The target is a toxin-activating lysine-acyltransferase from an unclassified Tateyamaria.

Target sequence: MLIQDVNKKGDFPSPPLPESMATYGALSLLAAHCPLHKSYSAELLNRLFLPAIEHKSVRIFRTSTNQPCAALIWARLSSRVSSRMFTDHCPPKAKEWNSGEHLWFLDIIAPFGHGKDIARNLVRNPPSEAFSFARIGADRKIRKLVEVKSGGRTNRAFRSSFIDPPGLVRA

Starting nanobody, numbered sequentially along the chain: QVQLQESGGGLVQAGGSLRLSCAASGSILSSDTVTWYRQAPGKQREWVATMLSGGLLDYASSVEGRFTLSRDNAKNTVYLQMNSLKPEDTAVYYCNLKRKGVDYWGQGTQVTVSS

In silico complex, binder last:
């Protein structure tokens, strides 16, 4: 048995609320069934899921039989924070989850085939004039930015564009 | 276009149940999004629950576990089953259907939960 030395001098985190524990459980079980997410380390889970839960930036979707089947995680980021996320290939820090005005969908966890329905709903009923999401490879590095903008000619229309992440140098 | 009619509201004792209906004048498409909102006197309209395209369900944290969405395609109707009602659930409940970016609203149905 390995006994971890306790934290050094300083702040201890607060115990989680019961609803936060339930949300974390749903996220973790969904991730366990997802090829991309099932290899996530505890460190990555803590950096992604815990701040999202704290900021209430998680949506758990359910089937008609009330089973959790997919999740959506977002944040509102400043340009500075989003640029650093791409440089570091890490989620924003917890205190940065609401650092600006731009809506970022950081993750969609949909291991049972519902990802297309979620994406379709975001496109057809966008939550804001524009939002962004990152495409993440199996090595957990950000590969591309996708920016989704509302726009059109005669009626409301959806636009999608691919933008290289800031600060990335092509090999 | 689409016309919506809510029904099933009324007066109920705390802890009781009601089922709201949102009947559409035509077929509800799988690409449609159907949402329940509610508005208490003097408050802003509050999101309650959404049936997303593809039949996915999404609930506000204040009603999760107590309210359940369902639909009957043959009747072009979406239901909101409300269990374990609280006085805080007292509001006018509105059904919204969104199709290709266009919102259609019902007239609302009053739900009153007495203590």
């Amino acid at each position: 048995m390995l006994i971890q030395d306790v934290n050094k001098k300083g702040d201890f985190p607060s115990p989680p609320l019961p609803e936060s524990m339930a949300t974390y459980g749903a996220l973790s079980l969904l991730a366990a069934h997802c090829p991309l997410h099932k290899s996530y380390s505890a460190e990555l889970l803590n950096r992604l899921f815990l701040p999202a839960i704290e900021h209430k930036s998680v949506r758990i979707f359910r089937t008609s039989t009330n089973q959790p089947c997919a999740a959506l995680i977002w944040a509102r980021l400043s340009s500075r924070v989003s640029s650093r996320m791409f440089t570091d290939h890490c989620p924003p820090k917890a205190k940065e989850w609401n650092s600006g005005e731009h809506l970022w969908f950081l993750d969609i966890i949909a291991p049972f085939g519902h990802g297309k329905d979620i994406a379709r709903n975001l496109v057809r009923n966008p939550p804001s004039e524009a939002f962004s999401f990152a495409r993440i490879g199996a090595d957990r590095k950000i590969r591309k930015l996708v920016e989704v903008k509302s726009g059109g000619r005669t009626n409301r229309a959806f636009r999608s564009s691919f933008i290289d992440p800031p600060g990335l140098v092509r090999a | 276009q689409v016309q919506l009619q809510e029904s099933g509201g009324g007066l109920v004792q705390a802890g009781g149940s009601l089922r709201l209906s949102c009947a559409a004048s035509g077929s509800i498409l799988s690409s449609d999004t159907v949402t329940w909102y509610r508005q208490a006197p003097g408050k802003q309209r509050e999101w309650v629950a959404t049936m997303l395209s593809g039949g996915l369900l999404d609930y506000a944290s204040s009603v999760e576990g107590r309210f359940t969405l369902s639909r009957d395609n043959a009747k072009n109707t979406v239901y909101l089953q409300m269990n374990s009602l609280k006085p805080e659930d007292t509001a006018v409940y509105y059904c919204n259907l969104k199709r290709k970016g266009v919102d259609y609203w019902g007239q609302g149905t009053q739900v009153t939960v007495s203590s």

All structures and binding outcomes here are computed predictions, not measurements.

The first variant changes leucine 52 to phenylalanine in CDR2, with lysine 98 to arginine and glycine 101 to threonine in CDR3. Predicted binding is diminished. Phe52 keeps leucine's contacts with target Phe61 and Asn121 and adds Asp117, but Arg98 leaves target Asn125 for the vicinity of Arg120 and Arg124, where like charges may repel. The binder shifts, and its Glu64 loses a salt bridge to target Arg62.

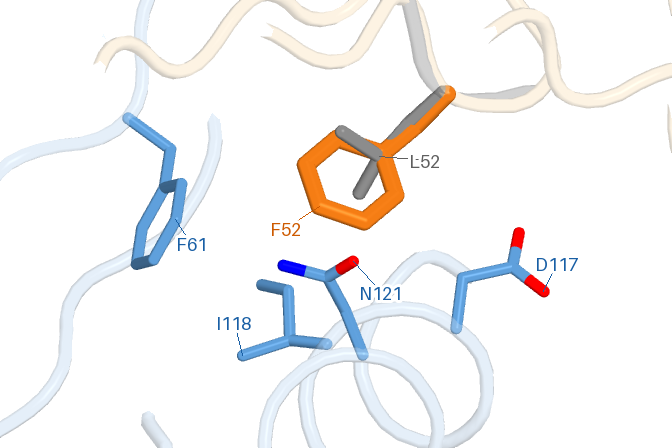
Leucine 52 to phenylalanine near target Phe61 and Asn121, with the old binder laid onto the new pose, the old side chain gray, the new one orange and target residues blue. Dashes in these pictures mark polar contacts in a single prediction; the text goes by what most predictions agree on, which may be fewer bonds.

Predicted affinity goes down for the variant with serine 53 to histidine and glycine 101 to tryptophan. In CDR2, Ser53 only grazes the target, whereas His53 hydrogen-bonds to its Asp117 and rests against Arg120. Trp101 reaches target Pro126, where glycine has no lasting contact. These added contacts do not explain the decline.

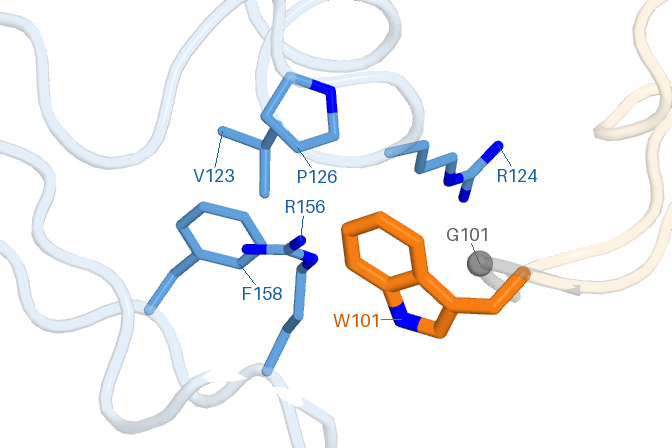
Glycine 101 to tryptophan, with target Arg124, Pro126 and Phe158.

Judged against the best design so far, still the starting one, leucine 56 to proline with leucine 57 to isoleucine weakens modelled binding. Both sit in CDR2. Pro56 keeps target Phe61 and His114 but loses Ile118. Ile57 retains the backbone hydrogen bond to target Arg62, while its packing moves from Arg62 and Thr63 to Ser64. The reduced packing may be the cost.

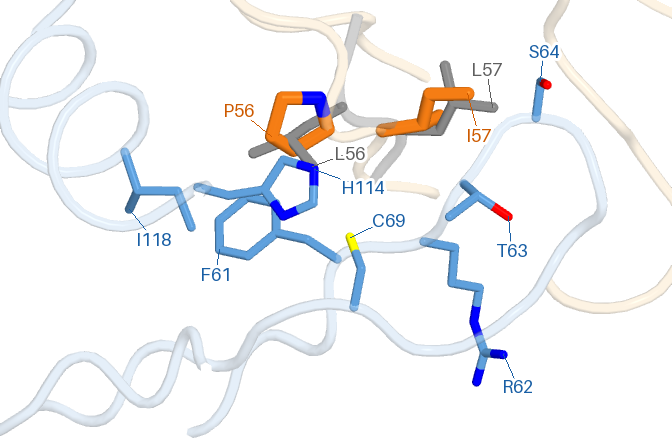
Leucine 56 to proline and leucine 57 to isoleucine, with target Phe61 to Ser64, His114 and Ile118.

For leucine 57 to phenylalanine with lysine 100 to arginine, the prediction is improved binding. Phe57 holds the backbone bond to target Arg62 and, in a shifted pose, covers Ser64 as well as Arg62 and Thr63. Position 100 in CDR3 has no stable contact before or after, so the broader ring is the likelier cause, though it is not tested alone. Both edits are carried forward.

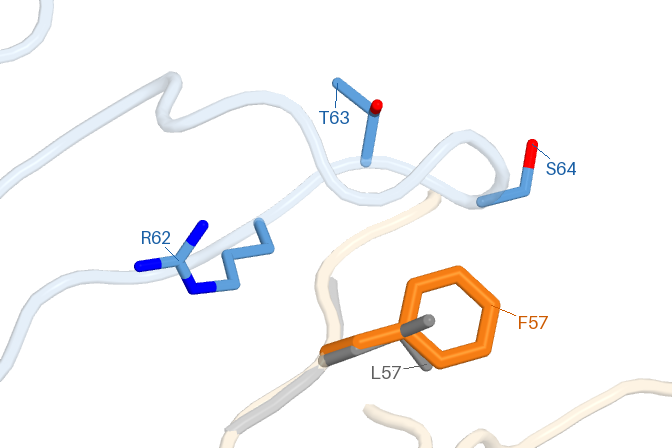
Leucine 57 to phenylalanine, with target Arg62, Thr63 and Ser64.

Here leucine 56 to phenylalanine and phenylalanine 57 to tyrosine are examined. Predicted binding is greatly diminished. In the best design so far, Leu56 lies against target His114 and Asp117, and Phe57 along Arg62 to Ser64. The larger replacements may not fit, but the variant cannot be placed reliably, so its contacts are unknown.

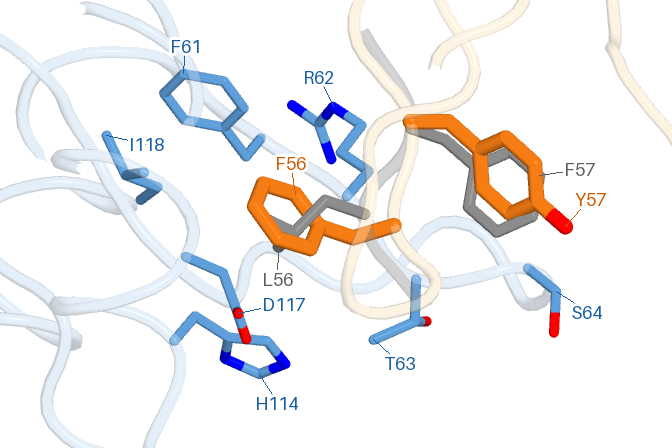
Leucine 56 to phenylalanine and phenylalanine 57 to tyrosine, with target Phe61 to Ser64, His114 and Asp117.

Predicted affinity stays about the same with threonine 33 to valine in CDR1 and serine 53 to leucine. Val33, like threonine, only brushes target Asn121 and Asn125. Leu53 engages target Asn121 more closely than serine, through packing and a backbone hydrogen bond, yet the pair brings no net benefit and is not kept.

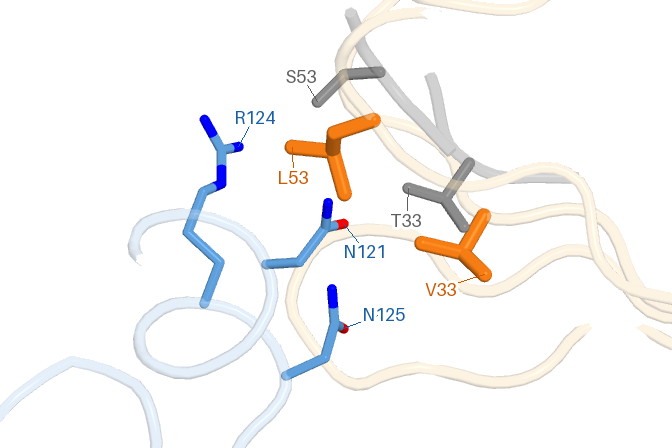
Serine 53 to leucine and threonine 33 to valine, with target Asn121, Arg124 and Asn125.

Compared with the best design so far, leucine 56 to glutamate with aspartate 58 to serine gives much weaker computed binding. Glu56 puts a negative charge beside target Asp117, where leucine offered a neutral surface. Ser58, also in CDR2, trades a salt bridge with target Arg59 for a hydrogen bond to the Ile60 backbone. Repulsion plausibly contributes, and the shifted binder also loses packing against target Arg62.

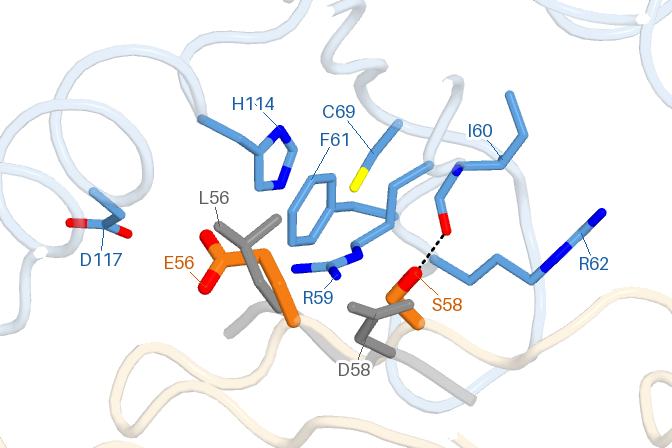
Leucine 56 to glutamate and aspartate 58 to serine, with target Arg59, Ile60, His114 and Asp117.

With leucine 52 to valine and glycine 101 to aspartate, binding is predicted to weaken. The shorter Val52 still touches target Asn121 but no longer reaches Phe61. Asp101 gains a salt bridge to target Arg153, which may be too little to offset the lost hydrophobic contact.

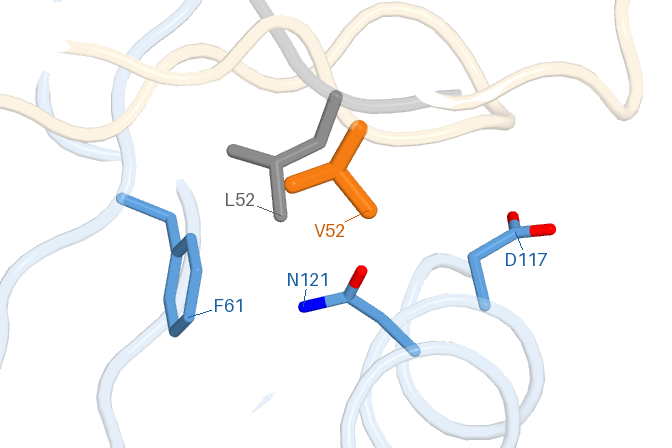
Leucine 52 to valine, with target Phe61, Asp117 and Asn121.

The next variant changes serine 53 to asparagine and tyrosine 59 to tryptophan, both in CDR2. Modelled binding is diminished. Asn53 gains a hydrogen bond to target Asp117, and Trp59 gains one to target Asn66 while staying against Arg62. The pose moves and binder Asp58 leaves target Phe61, but the contacts offer no clear explanation.

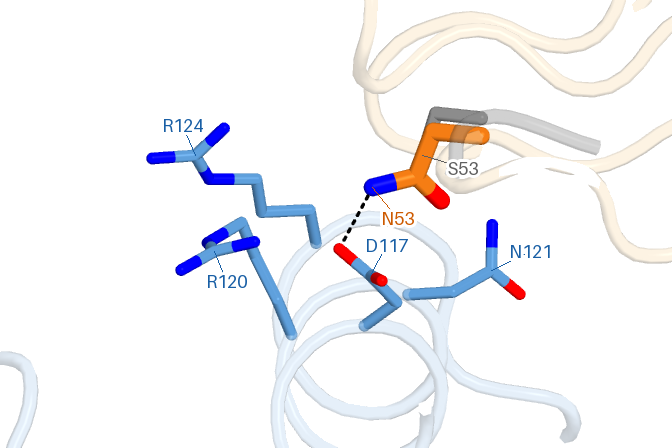
Serine 53 to asparagine, with target Asp117, Arg120, Asn121 and Arg124.

Predicted affinity drops sharply for leucine 56 to proline with phenylalanine 57 to methionine. No dependable pose emerges. Proline restricts the backbone where leucine met target His114 and Asp117, and methionine removes the ring lying along target Arg62 to Ser64, so either could unsettle this part of CDR2.

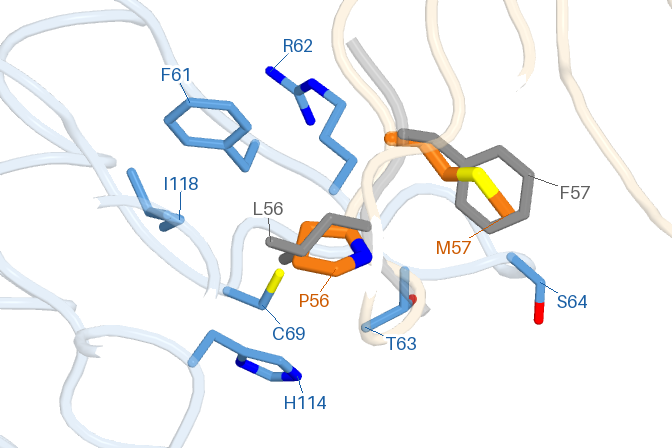
Phenylalanine 57 to methionine and leucine 56 to proline, with target Phe61 to Ser64 and His114.

Judged against the best design so far, leucine 52 to tyrosine, serine 53 to leucine and aspartate 58 to alanine together confer much stronger predicted binding. Tyr52 preserves the packing against target Phe61 and Asn121 and adds a hydrogen bond to Arg59. Ala58 gives up the salt bridge to that arginine but still touches it. Leu53 lies across target Arg120, Asn121 and Arg124, with a backbone hydrogen bond to Asn121. In the shifted pose, the backbones of binder Ser31 and Gly101 bond to target Asn125.

The long carbon stems of arginines can suit a leucine, and a small residue at 58 may leave room for tyrosine to reach target Arg59. Leu53 brought no gain alongside Val33, so these edits may depend on one another. All three are carried forward.

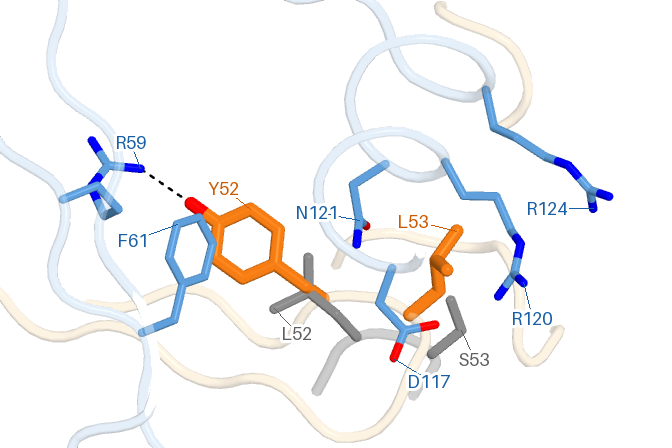
Serine 53 to leucine and leucine 52 to tyrosine, with target Arg59, Phe61, Arg120, Asn121 and Arg124.

For tyrosine 52 to histidine with lysine 98 to phenylalanine, the prediction is greatly weakened binding. His52 sits against target Arg120 and Asn121, having lost Arg59 and Phe61, while Phe98 moves from target Asn125 to Arg124. Binder Ser31 and Thr33 lose their hydrogen bonds to target Asn125, and new framework contacts there apparently do not compensate.

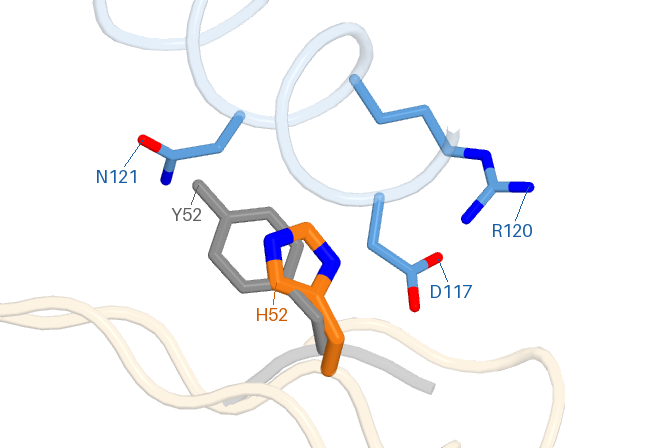
Tyrosine 52 to histidine near target Asp117, Arg120 and Asn121, with the old binder laid onto the new pose.

Here leucine 53 to serine and phenylalanine 57 to glycine are examined. Computed binding is diminished. Ser53 hydrogen-bonds to target Asn121 but lacks leucine's packing across that helix. Gly57 keeps the backbone bond to target Arg62 but has no side chain to cover Thr63 and Ser64. This suggests that hydrogen bonds alone do not replace the packing.

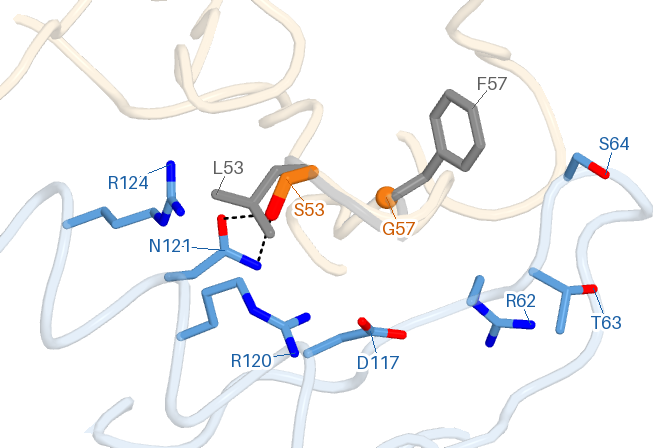
Phenylalanine 57 to glycine and leucine 53 to serine, with target Arg62 to Ser64, Arg120, Asn121 and Arg124.

Predicted affinity falls steeply with glycine 54 to glutamate in CDR2 and lysine 98 to isoleucine. Gly54 skims target Asp117, whereas Glu54 finds no regular partner. Ile98 touches target Asn125 as lysine does. Binder Tyr52 loses its packing with target Asn121, and Leu53 its hydrogen bond there, so an acid near target Asp117 may be disturbing the loop.

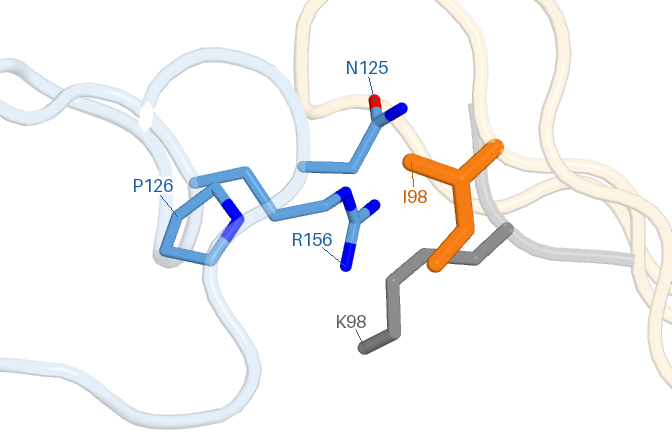
Lysine 98 to isoleucine, with target Asn125, Pro126 and Arg156.

Relative to the best design so far, tyrosine 52 to arginine with phenylalanine 57 to glutamine gives far weaker modelled binding. The variant's position is too uncertain to assign contacts. Losing both rings along target Arg59 to Ser64, and adding positive charge near an arginine-rich surface, are plausible causes.

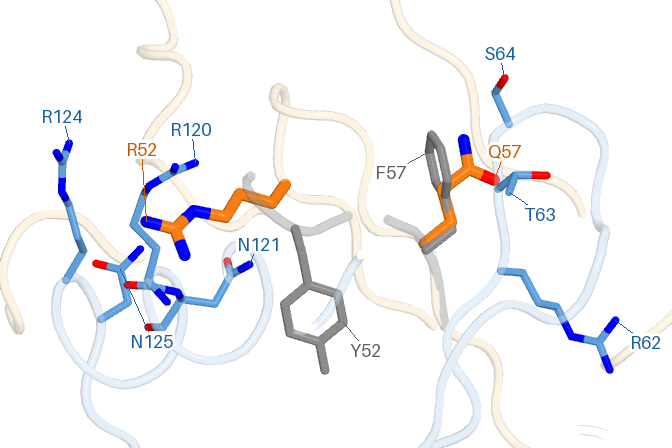
Tyrosine 52 to arginine and phenylalanine 57 to glutamine, laid onto the earlier design's pose, with target Arg62 to Ser64, Arg120 and Arg124.

With tyrosine 52 to phenylalanine and alanine 58 to proline, binding is expected to weaken greatly. Phe52 still meets target Phe61 and Asn121 but has no hydroxyl to bond with Arg59. Pro58 keeps target Arg59 and adds Phe61, yet binder Leu53 and Thr33 lose hydrogen bonds to target Asn121 and Asn125, respectively. The missing hydroxyl, proline's rigidity or both could be responsible.

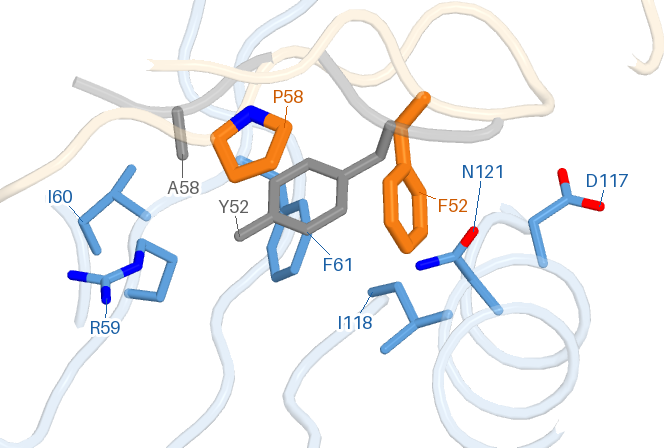
Tyrosine 52 to phenylalanine and alanine 58 to proline, with target Arg59, Phe61 and Asn121.

This variant changes phenylalanine 57 to leucine and alanine 58 to aspartate, restoring two starting residues. Predicted binding is greatly diminished. Leu57 touches the same residues as phenylalanine, and Asp58 regains the salt bridge to target Arg59. However, binder framework Trp47 loses that arginine, and binder Gly101 loses its bond to target Asn125. A salt bridge thus guarantees no gain, though the contacts hardly explain so large a drop.

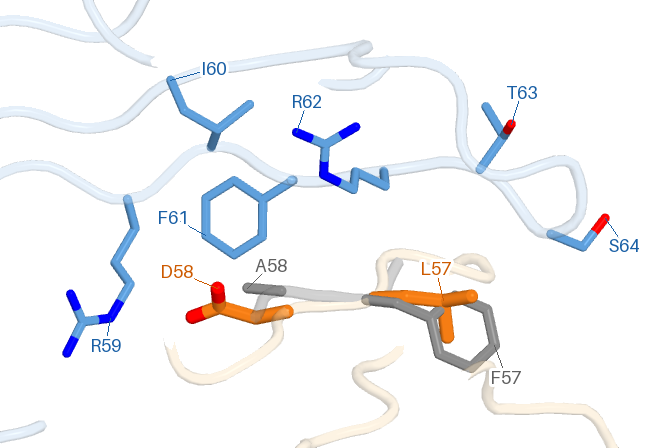
Phenylalanine 57 to leucine and alanine 58 to aspartate, with target Arg59 to Ser64.

The best design overall combines leucine 52 to tyrosine, serine 53 to leucine, leucine 57 to phenylalanine, aspartate 58 to alanine and lysine 100 to arginine. Its interface is modelled with confidence, and its predicted binding is far better than that of the starting design.

Final sequence: QVQLQESGGGLVQAGGSLRLSCAASGSILSSDTVTWYRQAPGKQREWVATMYLGGLFAYASSVEGRFTLSRDNAKNTVYLQMNSLKPEDTAVYYCNLKRRGVDYWGQGTQVTVSS

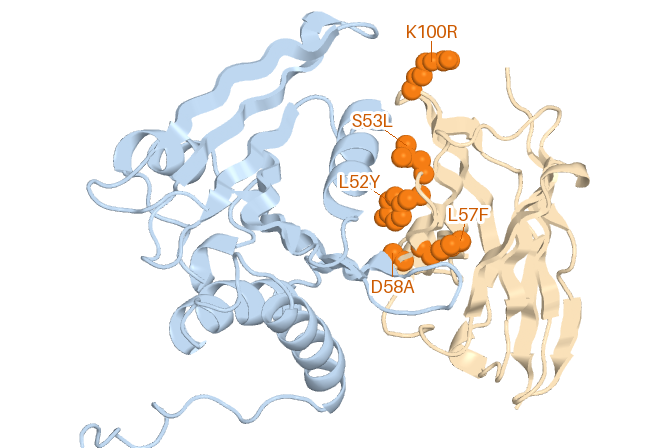
The whole final complex, with the target pale blue, the binder pale orange and side chains that differ from the start as orange spheres.

The predictions favor a binder whose CDR2 spans the target's Arg59 to Ser64 segment and its helical surface from His114 to Arg124. Because edits always come in groups, the preference at each position is an inference. Binder position 52 favors tyrosine, with a ring for target Phe61 and a hydroxyl for Arg59. It is best accompanied by leucine at 53 against the helix and a small alanine at 58. Position 56 favors leucine against target Phe61 and His114, and 57 favors phenylalanine over target Thr63 and Ser64, its backbone bonded to Arg62.

Around this core, binder Trp47 meets target Arg59, and binder Tyr59 and Glu64 hold target Arg62. Binder Ser31, Thr33, Lys98, Arg100 and Gly101 gather around target Asn125, largely through hydrogen bonds. The predictions argue against proline at 56 or 58, acids at 54 or 56 near target Asp117, arginine at 52 or 98, and replacing Gly101. They also discourage giving up close packing for an extra hydrogen bond or salt bridge.